# Rebuilding a small helical binder, one round at a time

Our target was a YbjN domain-containing protein from a Pseudomonadota bacterium, possibly just one domain of it. The starting design was a 65-residue minibinder, a small chain folded into helices. In each round we made one or more changes to the best design so far, which I'll call the reference.

Target: MDGYALNLDSAKAWCERNNIPYLFSEALNQIAIPRGKDQRWMIRIIPRADRKMCTMVMPIPLKVPQDRYDVVREAITLANSTIFMGAWVLNSSKGEVYFRVTVPTEEVLYSDNSMRFLLQVIIGTVERMGEGLRKIVQEGADVSAIRQVAAAKPD

Starting design: MTKEELLELIKSFNVNAKKNIAEFTSDEDVQYEFKREVYKFYRAVLLEKGFMTEEEAEEFEKEFQ

Modelled complex:
Amino acid sequence: MDGYALNLDSAKAWCERNNIPYLFSEALNQIAIPRGKDQRWMIRIIPRADRKMCTMVMPIPLKVPQDRYDVVREAITLANSTIFMGAWVLNSSKGEVYFRVTVPTEEVLYSDNSMRFLLQVIIGTVERMGEGLRKIVQEGADVSAIRQVAAAKPD
Amino acid sequence: MTKEELLELIKSFNVNAKKNIAEFTSDEDVQYEFKREVYKFYRAVLLEKGFMTEEEAEEFEKEFQ
């Protein structure tokens, strides 16, 4: 079997093999990667060894005002219903929005290709839906700003 | 990796993240808060490698604000 267990060491090695610039912090127990078409987004890879999982998170630079929480929740519900992997999350205590993919690490092997696929899912989903969320938060748009792009199928 | 190579990597991340944040949102408070989260990671790496003291890292962060 040609795969490897997913942990910080293997994720660092994957970045090195693919010439992906990254930051690693032992104290924070995570990796940060700038990814996207023009390095627009930053992904964190956060192992949850105690839960036998690894979380990959892309925070979005949005602060949702409390009077927009209901519209954003509706938009996130719609967006999440149309995607195959990951979830949009609103942290309502802080008004923060992020996209998250969590994968198992127990008895599962990964490859350079499967790691690339996971990051491409994250980057592609954020690039497809992020502007709609921005319009809802910053321009007062309704959920139609996300409904149109949520119906589009990923390639 | 040398200190100079790591600092260049961190500065490259900072330039790209700063550009991407400003292109996505014009809200300066949101830009500042998001940049602070990025610098939190830079700070942790600099301290762990022994490249800076806590005081030096605080001054370094100011240079990127």

How did the starting design sit on the target? The model could not say: it gave no placement worth trusting, so we had no contacts to reason from. Everything here, structures and verdicts on binding alike, was computed, not measured.

## Round 1: Ser12Thr

Ser12 sat on helix 1 of the binder. With no reliable placement, we could not say what it touched. The change added one methyl group and kept the hydroxyl.

In silico, the Ser12Thr variant's affinity was about on par with the reference, so the starting design stayed. The variant had no trustworthy placement either, and the contacts explained nothing.

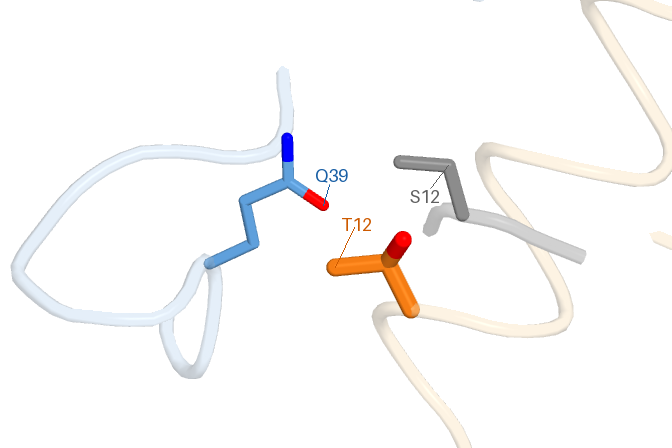
Ser12Thr, with the old side chain in gray, the new one in orange and the target's Gln39 in blue. Throughout, dashed lines are the polar contacts of just the one model drawn; only those that persist from model to model count as bonds in the text.

## Round 2: Glu33Asp

Glu33 was on helix 2, its contacts equally unknown. Aspartate kept the negative charge on a shorter side chain.

Relative to the reference, Glu33Asp probably bound better, and it was carried forward. The model now offered a usable placement, yet Asp33 itself held no lasting contact with the target. The contacts therefore don't explain the gain.

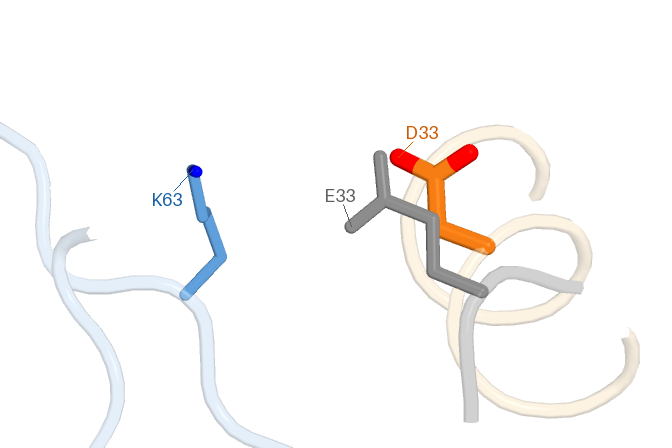
Glu33Asp, shown with the target's Lys63.

## Round 3: Asn20Thr + Phe34Tyr + Tyr42Val + Glu48Lys

Now we could see the old contacts. On helix 1, Asn20 lay against the target's Arg40 and Trp41. On helix 2, Phe34 nestled against the target's Ile60, Pro61 and Leu62, and Tyr42 met its Leu23. Glu48's side chain hydrogen-bonded to the target's Ser25 and to the backbone of Glu26 and Ala27.

Our model estimated that the four changes together greatly diminished binding, and the reference stood. No reliable placement survived. Glu48Lys reversed a charge where the glutamate had been hydrogen-bonding, which may have hurt, but the round can't separate the four.

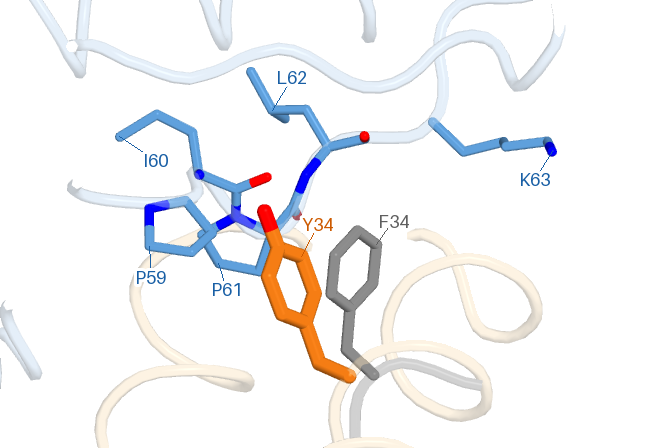
Phe34Tyr, laid onto the earlier design's pose, with the target's Pro59, Ile60, Pro61, Leu62 and Lys63.

## Round 4: Phe34Tyr

This round took one of those changes alone. Phe34 still rested on the target's Ile60, Pro61 and Leu62, a largely greasy patch. Tyrosine kept the ring and added a hydroxyl.

Under Phe34Tyr, predicted binding to the target was worse, so phenylalanine stayed. The variant had no dependable placement. The likely reason is that the polar hydroxyl was poorly suited to greasy surroundings.

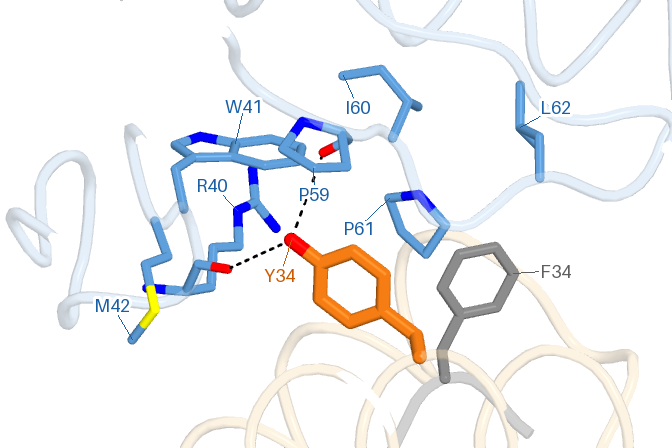
Phe34Tyr, shown with target residues including Trp41, Pro59, Ile60, Pro61 and Leu62.

## Round 5: Asn16Lys

Asn16, on helix 1, sat against the target's Gln39, its side chain hydrogen-bonding to that residue's backbone. Lysine was longer and positively charged.

Relative to the reference, Asn16Lys was expected to make the binder a better binder of the target, and it became part of the reference. Lys16 stayed on Gln39, now hydrogen-bonding to its side chain. The positive charge may also have suited the neighborhood of the target's Asp38, though no direct contact with Asp38 was seen.

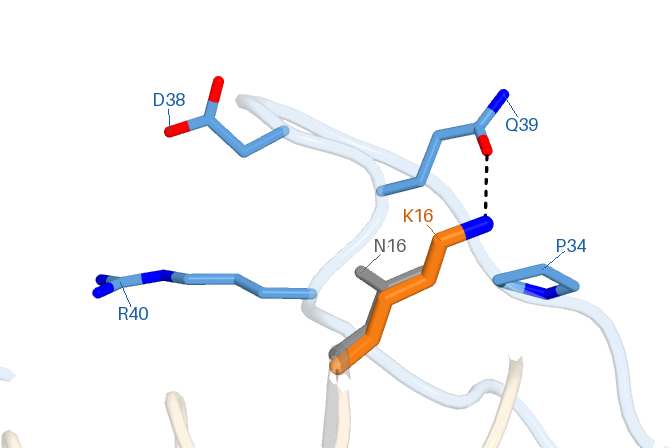
Asn16Lys, shown with the target's Pro34, Asp38, Gln39 and Arg40.

## Round 6: Asn20Ala

Asn20 was still touching the target's Arg40 and Trp41. Alanine cut the side chain down to a single methyl.

In silico, the Asn20Ala variant's affinity declined sharply relative to the reference, and asparagine was kept. Ala20 held on to Arg40 but lost Trp41. Nearby, the binder's Val30 gained Pro61, while Phe34 picked up Pro59 and Ile60 and let go of Leu62. The likely reason is that alanine was too small to reach Trp41 in this pose.

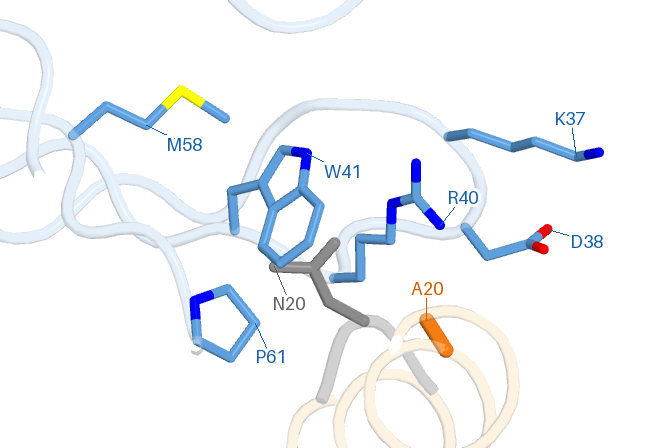
Asn20Ala, shown with target residues including Lys37, Asp38, Arg40 and Trp41.

## Round 7: Ser12Thr

We returned to position 12, now with a placement to read. Ser12 had no lasting contact with the target.

Relative to the reference, Ser12Thr probably bound far worse, and it was dropped. Thr12 only grazed the target's Gln39. Elsewhere, the binder's Lys16 reached Asp38, Phe24's backbone hydrogen-bonded to Arg134, and Val30 met Pro61. Ile10 lost Leu23, and Phe13 lost Pro21 and Tyr22. With contacts both won and lost, the size of the drop remains unexplained.

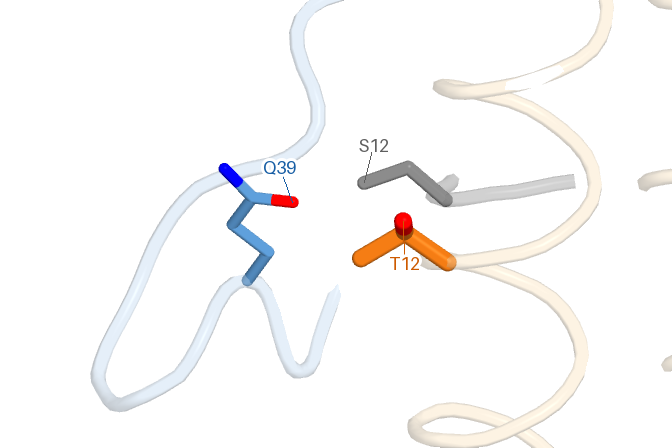
Ser12Thr, shown with the target's Gln39.

## Round 8: Phe34Tyr

The same substitution as in round 4 was now tried beside Lys16. Phe34 lay on the target's Pro61 and Leu62.

Our model estimated that Phe34Tyr strongly diminished binding, so the phenylalanine remained. Again the placement fell apart. As before, a polar hydroxyl among greasy neighbors is the plausible culprit.

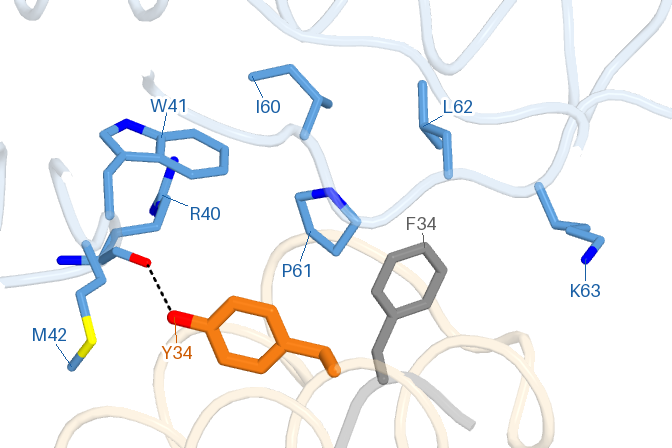
Phe34Tyr, shown with target residues including Trp41, Ile60, Pro61 and Leu62.

## Round 9: Leu6Ser + Leu9Ala + Lys16Arg + Val30Ala

On helix 1, Leu6 lightly brushed the target's Leu23, Leu9 sat firmly on that same residue, and Lys16 hydrogen-bonded to Gln39. On helix 2, Val30 rested on the target's Lys63.

Under these four changes, predicted binding to the target was far worse, and none was kept. The model lost its grip on the complex. Three of the changes stripped away greasy bulk, which may have mattered, but no single one can be blamed.

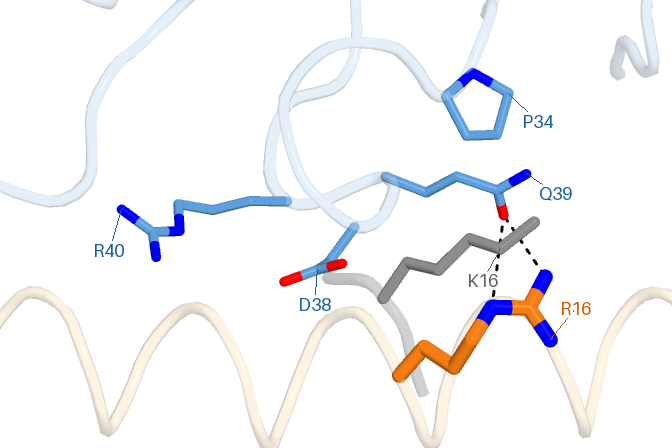
Lys16Arg, shown with the target's Pro34, Asp38, Gln39 and Arg40.

## Round 10: Lys35Arg

Lys35, on helix 2, had no lasting contact with the target. Arginine preserved the positive charge.

Relative to the reference, Lys35Arg was predicted to make the binder a poorer binder of the target, so lysine stayed. Arg35 touched nothing lasting either. Elsewhere, Asn20 gained a hydrogen bond to the backbone of the target's Asp38 but lost Trp41, and the binder's Glu23 lost its salt bridge with Arg40. Val30 moved from Lys63 to Leu62, and Phe34 gained Pro59. Losing that salt bridge may have contributed, though why this swap would break it is unclear.

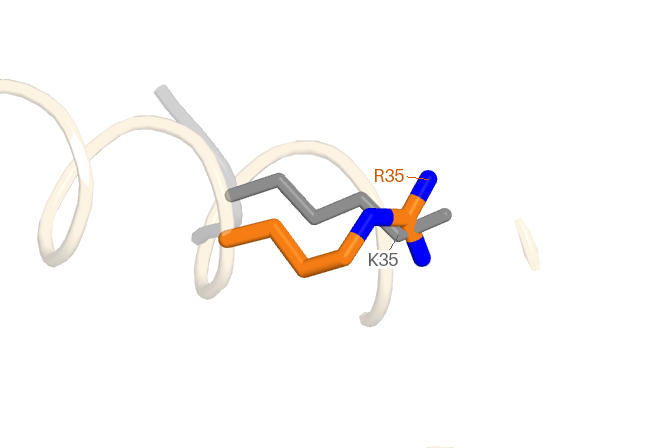
Lys35Arg, with no target residue close enough to be drawn.

## Round 11: Leu9Met + Lys19His + Phe41Tyr + Ala44Tyr

Leu9 still sat on the target's Leu23, and Lys19, also on helix 1, formed a salt bridge with Asp38. On helix 2, Phe41 had the broadest reach of the four, touching the target's Leu23, Phe24, Ser25, Leu28, Gln30, Ile31, Ala32 and Arg44. Ala44 lay against Leu28.

In silico, the combined variant's affinity declined sharply relative to the reference, which was left as it was. No trustworthy placement remained. A large tyrosine in place of small Ala44 may have crowded the interface, but the changes were not tested separately.

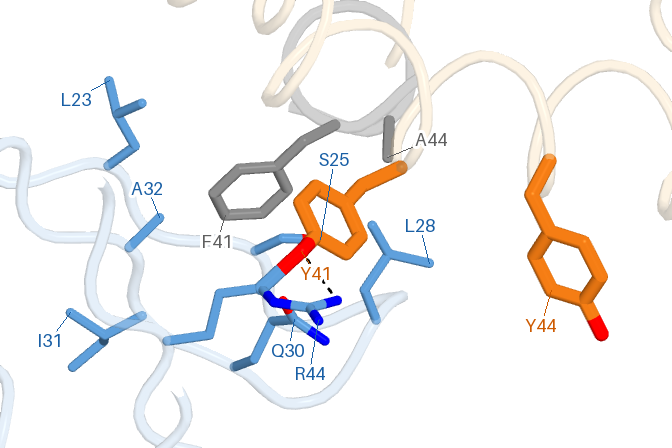
Phe41Tyr and Ala44Tyr, shown with target residues including Leu23, Leu28, Ala32 and Arg44.

## Round 12: Phe41Val

Phe41 was now changed alone, with the same broad set of target contacts at stake. Valine was greasy too, but much smaller and without a ring.

Relative to the reference, Phe41Val probably bound far worse, and it was not adopted. The variant had no reliable placement. Valine likely left too much of the phenylalanine's space unfilled.

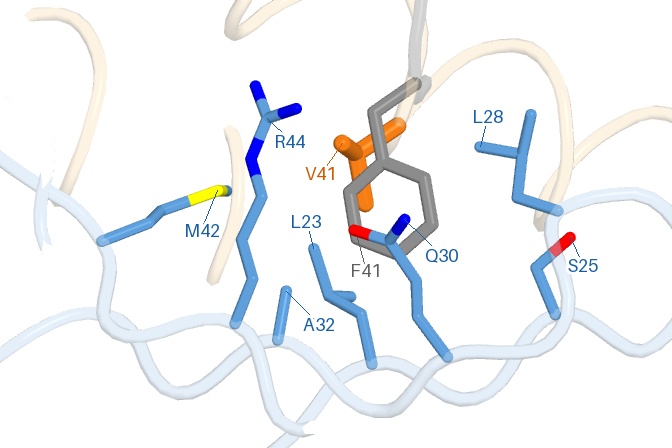
Phe41Val, shown with target residues including Leu23, Leu28, Ala32, Met42 and Arg44.

## Round 13: Leu6Phe + Leu9Val + Phe13Trp + Glu23Arg

All four residues were on helix 1. Leu6 brushed the target's Leu23 and Leu9 packed against it. Phe13 touched Pro21, Tyr22, Leu23, Pro34 and Met42, while the binder's Glu23 made a salt bridge with the target's Arg40.

Our model estimated that this set strongly diminished binding, and the reference held. The placement was lost. Glu23Arg put a positive charge where the partner was also positive, a plausible cost, though the other three changes clouded the picture.

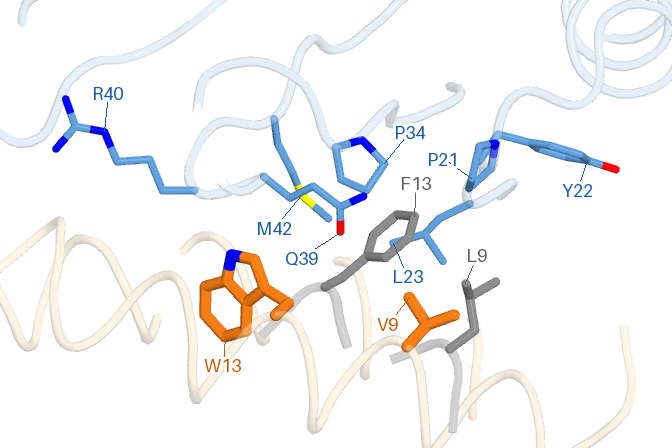
Phe13Trp and Leu9Val, shown with target residues including Pro21, Tyr22, Leu23 and Met42.

## Round 14: Ile10Thr

Ile10, on helix 1, packed against the target's Leu23. Threonine was similarly branched but swapped a greasy portion for a hydroxyl.

Under Ile10Thr, predicted binding to the target was far worse, so isoleucine stayed. No dependable placement emerged. A more polar side chain was probably a weaker match for Leu23.

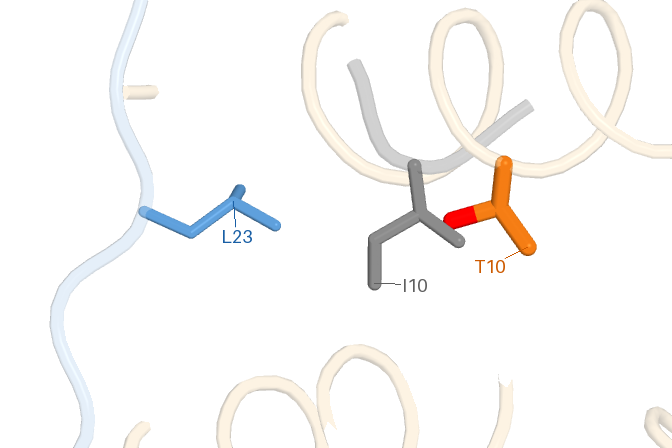
Ile10Thr, shown with the target's Leu23.

## Round 15: Phe41Ile

Phe41 still had its wide spread of target contacts, from Leu23 across to Arg44. Isoleucine was greasy and larger than valine, but had no ring.

Relative to the reference, Phe41Ile was predicted to make the binder a far poorer binder of the target, and it was set aside. Ile41 kept only Leu23, Ala32 and Arg44. Val30 gained the target's Pro61 and Leu62, and Phe34 gained Pro59, but Leu9 and Ile10 both lost Leu23, and Phe13 lost Tyr22. In this pose, the smaller side chain probably covered too little.

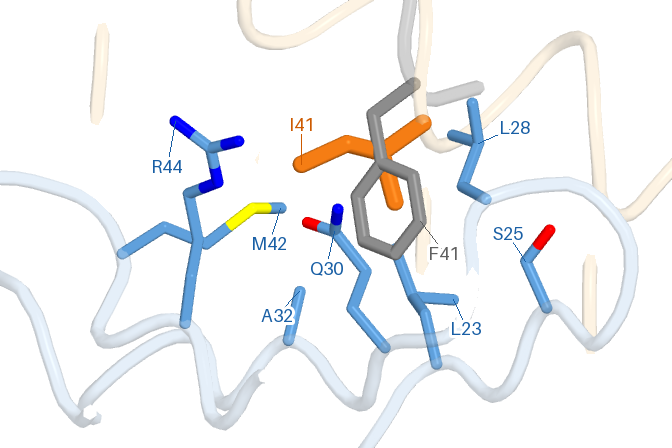
Phe41Ile, shown with target residues including Leu23, Leu28, Ala32, Met42 and Arg44.

## Round 16: Phe24Leu

Phe24, near the end of helix 1, touched the target's Trp41, Ile60, Pro61, Leu62, Gly130 and Arg134. Leucine stayed greasy but gave up the ring.

In silico, the Phe24Leu variant's affinity declined sharply relative to the reference, and phenylalanine was retained. The model found no convincing placement. The lost aromatic surface beside Trp41 is a reasonable explanation.

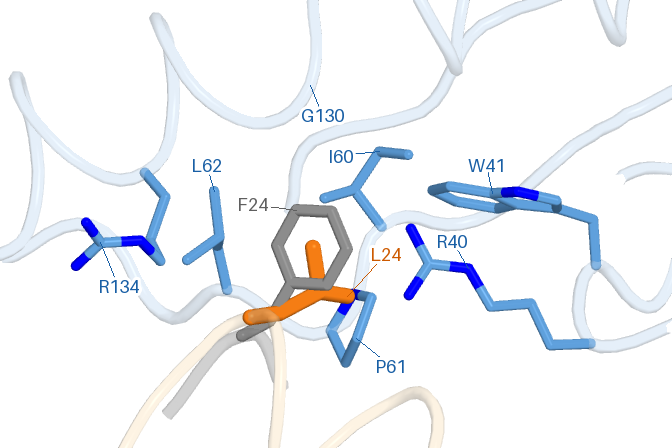
Phe24Leu, laid onto the earlier design's pose, with target residues including Trp41, Ile60, Pro61, Leu62 and Arg134.

## Round 17: Asn20His

Asn20 was again touching the target's Arg40 and Trp41. Histidine brought a bulkier ring.

Relative to the reference, Asn20His probably bound far worse, so asparagine stayed. His20 kept Arg40 but lost Trp41, just as alanine had. Phe34 exchanged Leu62 for Pro59 and Ile60, and Phe13 lost Tyr22. The missing Trp41 contact may again have been part of the cost.

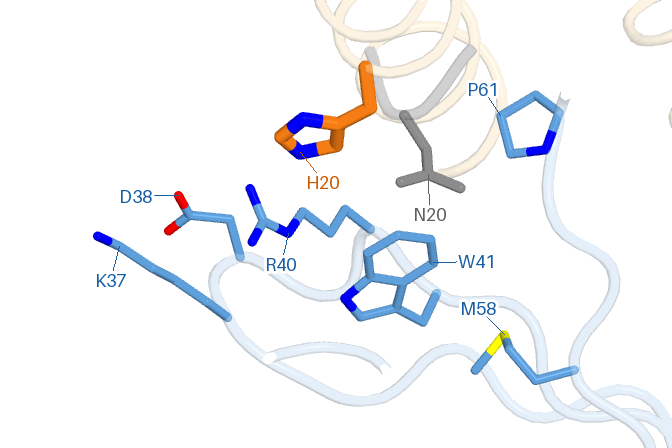
Asn20His, shown with target residues including Lys37, Asp38, Arg40 and Trp41.

## Round 18: Ser12Thr + Ser26Pro + Phe41Ile + Phe60Leu

Two of these had been tried alone. Ser12, Ser26 in the loop after helix 1, and Phe60 on helix 3 had no lasting target contacts. Phe41 had its usual broad set.

Our model estimated that the combination boosted binding, and all four changes were carried forward. The pose shifted. Thr12 grazed the target's Asp38 and Gln39, Pro26 grazed Gln138, and Leu60 touched nothing lasting. Ile41 kept Leu23, Ala32 and Arg44. Met1 gained Tyr22, Leu9 moved from Leu23 to Pro21, and Lys16 reached Asp38. Ile10 lost Leu23, and Phe13 lost Pro21. The contacts don't show which change mattered.

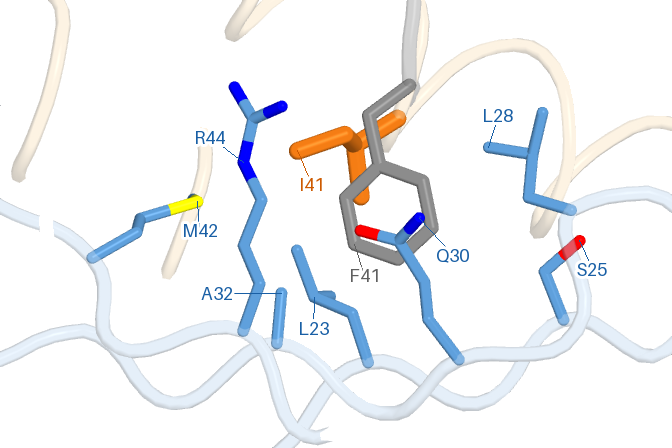
Phe41Ile, shown with target residues including Leu23, Leu28, Ala32, Met42 and Arg44.

## Round 19: Asn20Ala

In the shifted pose, Asn20 no longer touched Trp41. Its side chain hydrogen-bonded to the target's Lys37 and Asp38, and it also packed against Arg40.

Under Asn20Ala, predicted binding to the target was better, and the change was kept. Ala20 stayed on Arg40, with its backbone now hydrogen-bonding there. The binder's Glu23 gained a salt bridge with Lys37, while Ile21 lost Pro61. That new pairing of opposite charges may have made up for the asparagine's lost hydrogen bonds.

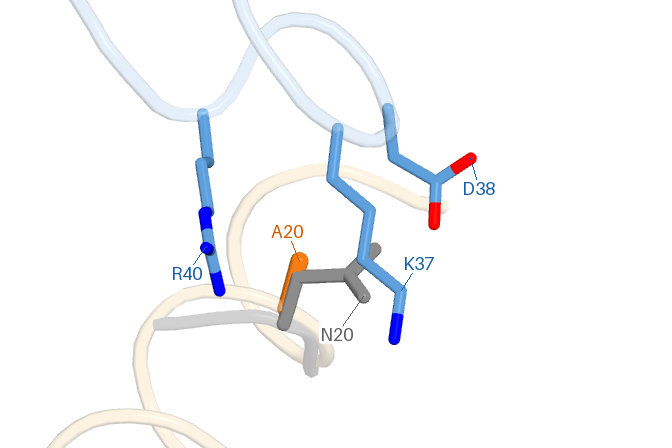
Asn20Ala, shown with the target's Lys37, Asp38 and Arg40.

## The design we ended with

The round 19 design was the best overall, predicted to bind far better than the start, with a placement the model trusted. It carried Ser12Thr, Asn16Lys, Asn20Ala, Ser26Pro, Glu33Asp, Phe41Ile and Phe60Leu.

Final design: MTKEELLELIKTFNVKAKKAIAEFTPDEDVQYDFKREVYKIYRAVLLEKGFMTEEEAEELEKEFQ

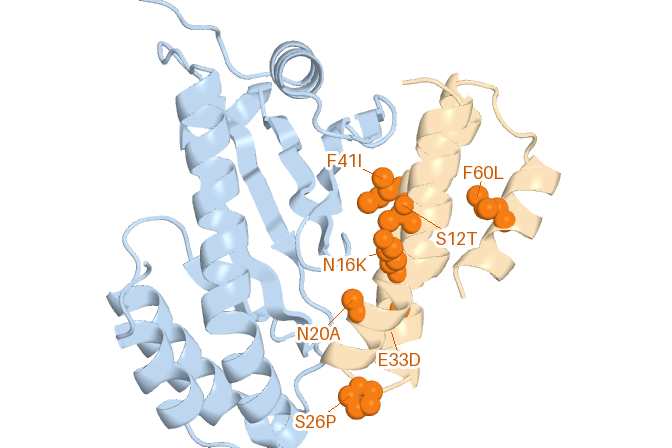
The whole final complex, with the target in pale blue, the binder in pale orange, and the side chains that differ from the start as orange spheres.

## What this target wants from a binder

The predictions favored aromatic, greasy side chains at binder positions 24 and 34, facing the target's Trp41 and the stretch from Pro59 to Leu62. Leucine failed at 24, and tyrosine failed at 34 each time it was tried. Val30 supported the same patch.

Farther along helix 2, they favored a greasy face: Val38, Ile41, Tyr42, Ala44 and Val45 met the target's Leu23, Leu28, Ala32 and Met42. Position 41 came with a caution. Isoleucine fared badly alone but was accepted in a group that shifted the pose.

Charge and polarity mattered around the edges. Lys16 suited Asp38, Glu23 paired with Lys37, and Glu48 hydrogen-bonded to Ser25 and the backbone of Glu26 and Ala27. Reversing the charge at 23 or 48 appeared only in losing groups, so it is best avoided, with some doubt. Position 20 favored a small alanine against Arg40, but only once the pose had shifted.

So keep polar groups out of the greasy patch, keep the rings at 24 and 34, and retest a failed change when the pose moves. These are lessons about predictions; whether any of these designs truly binds is still unknown.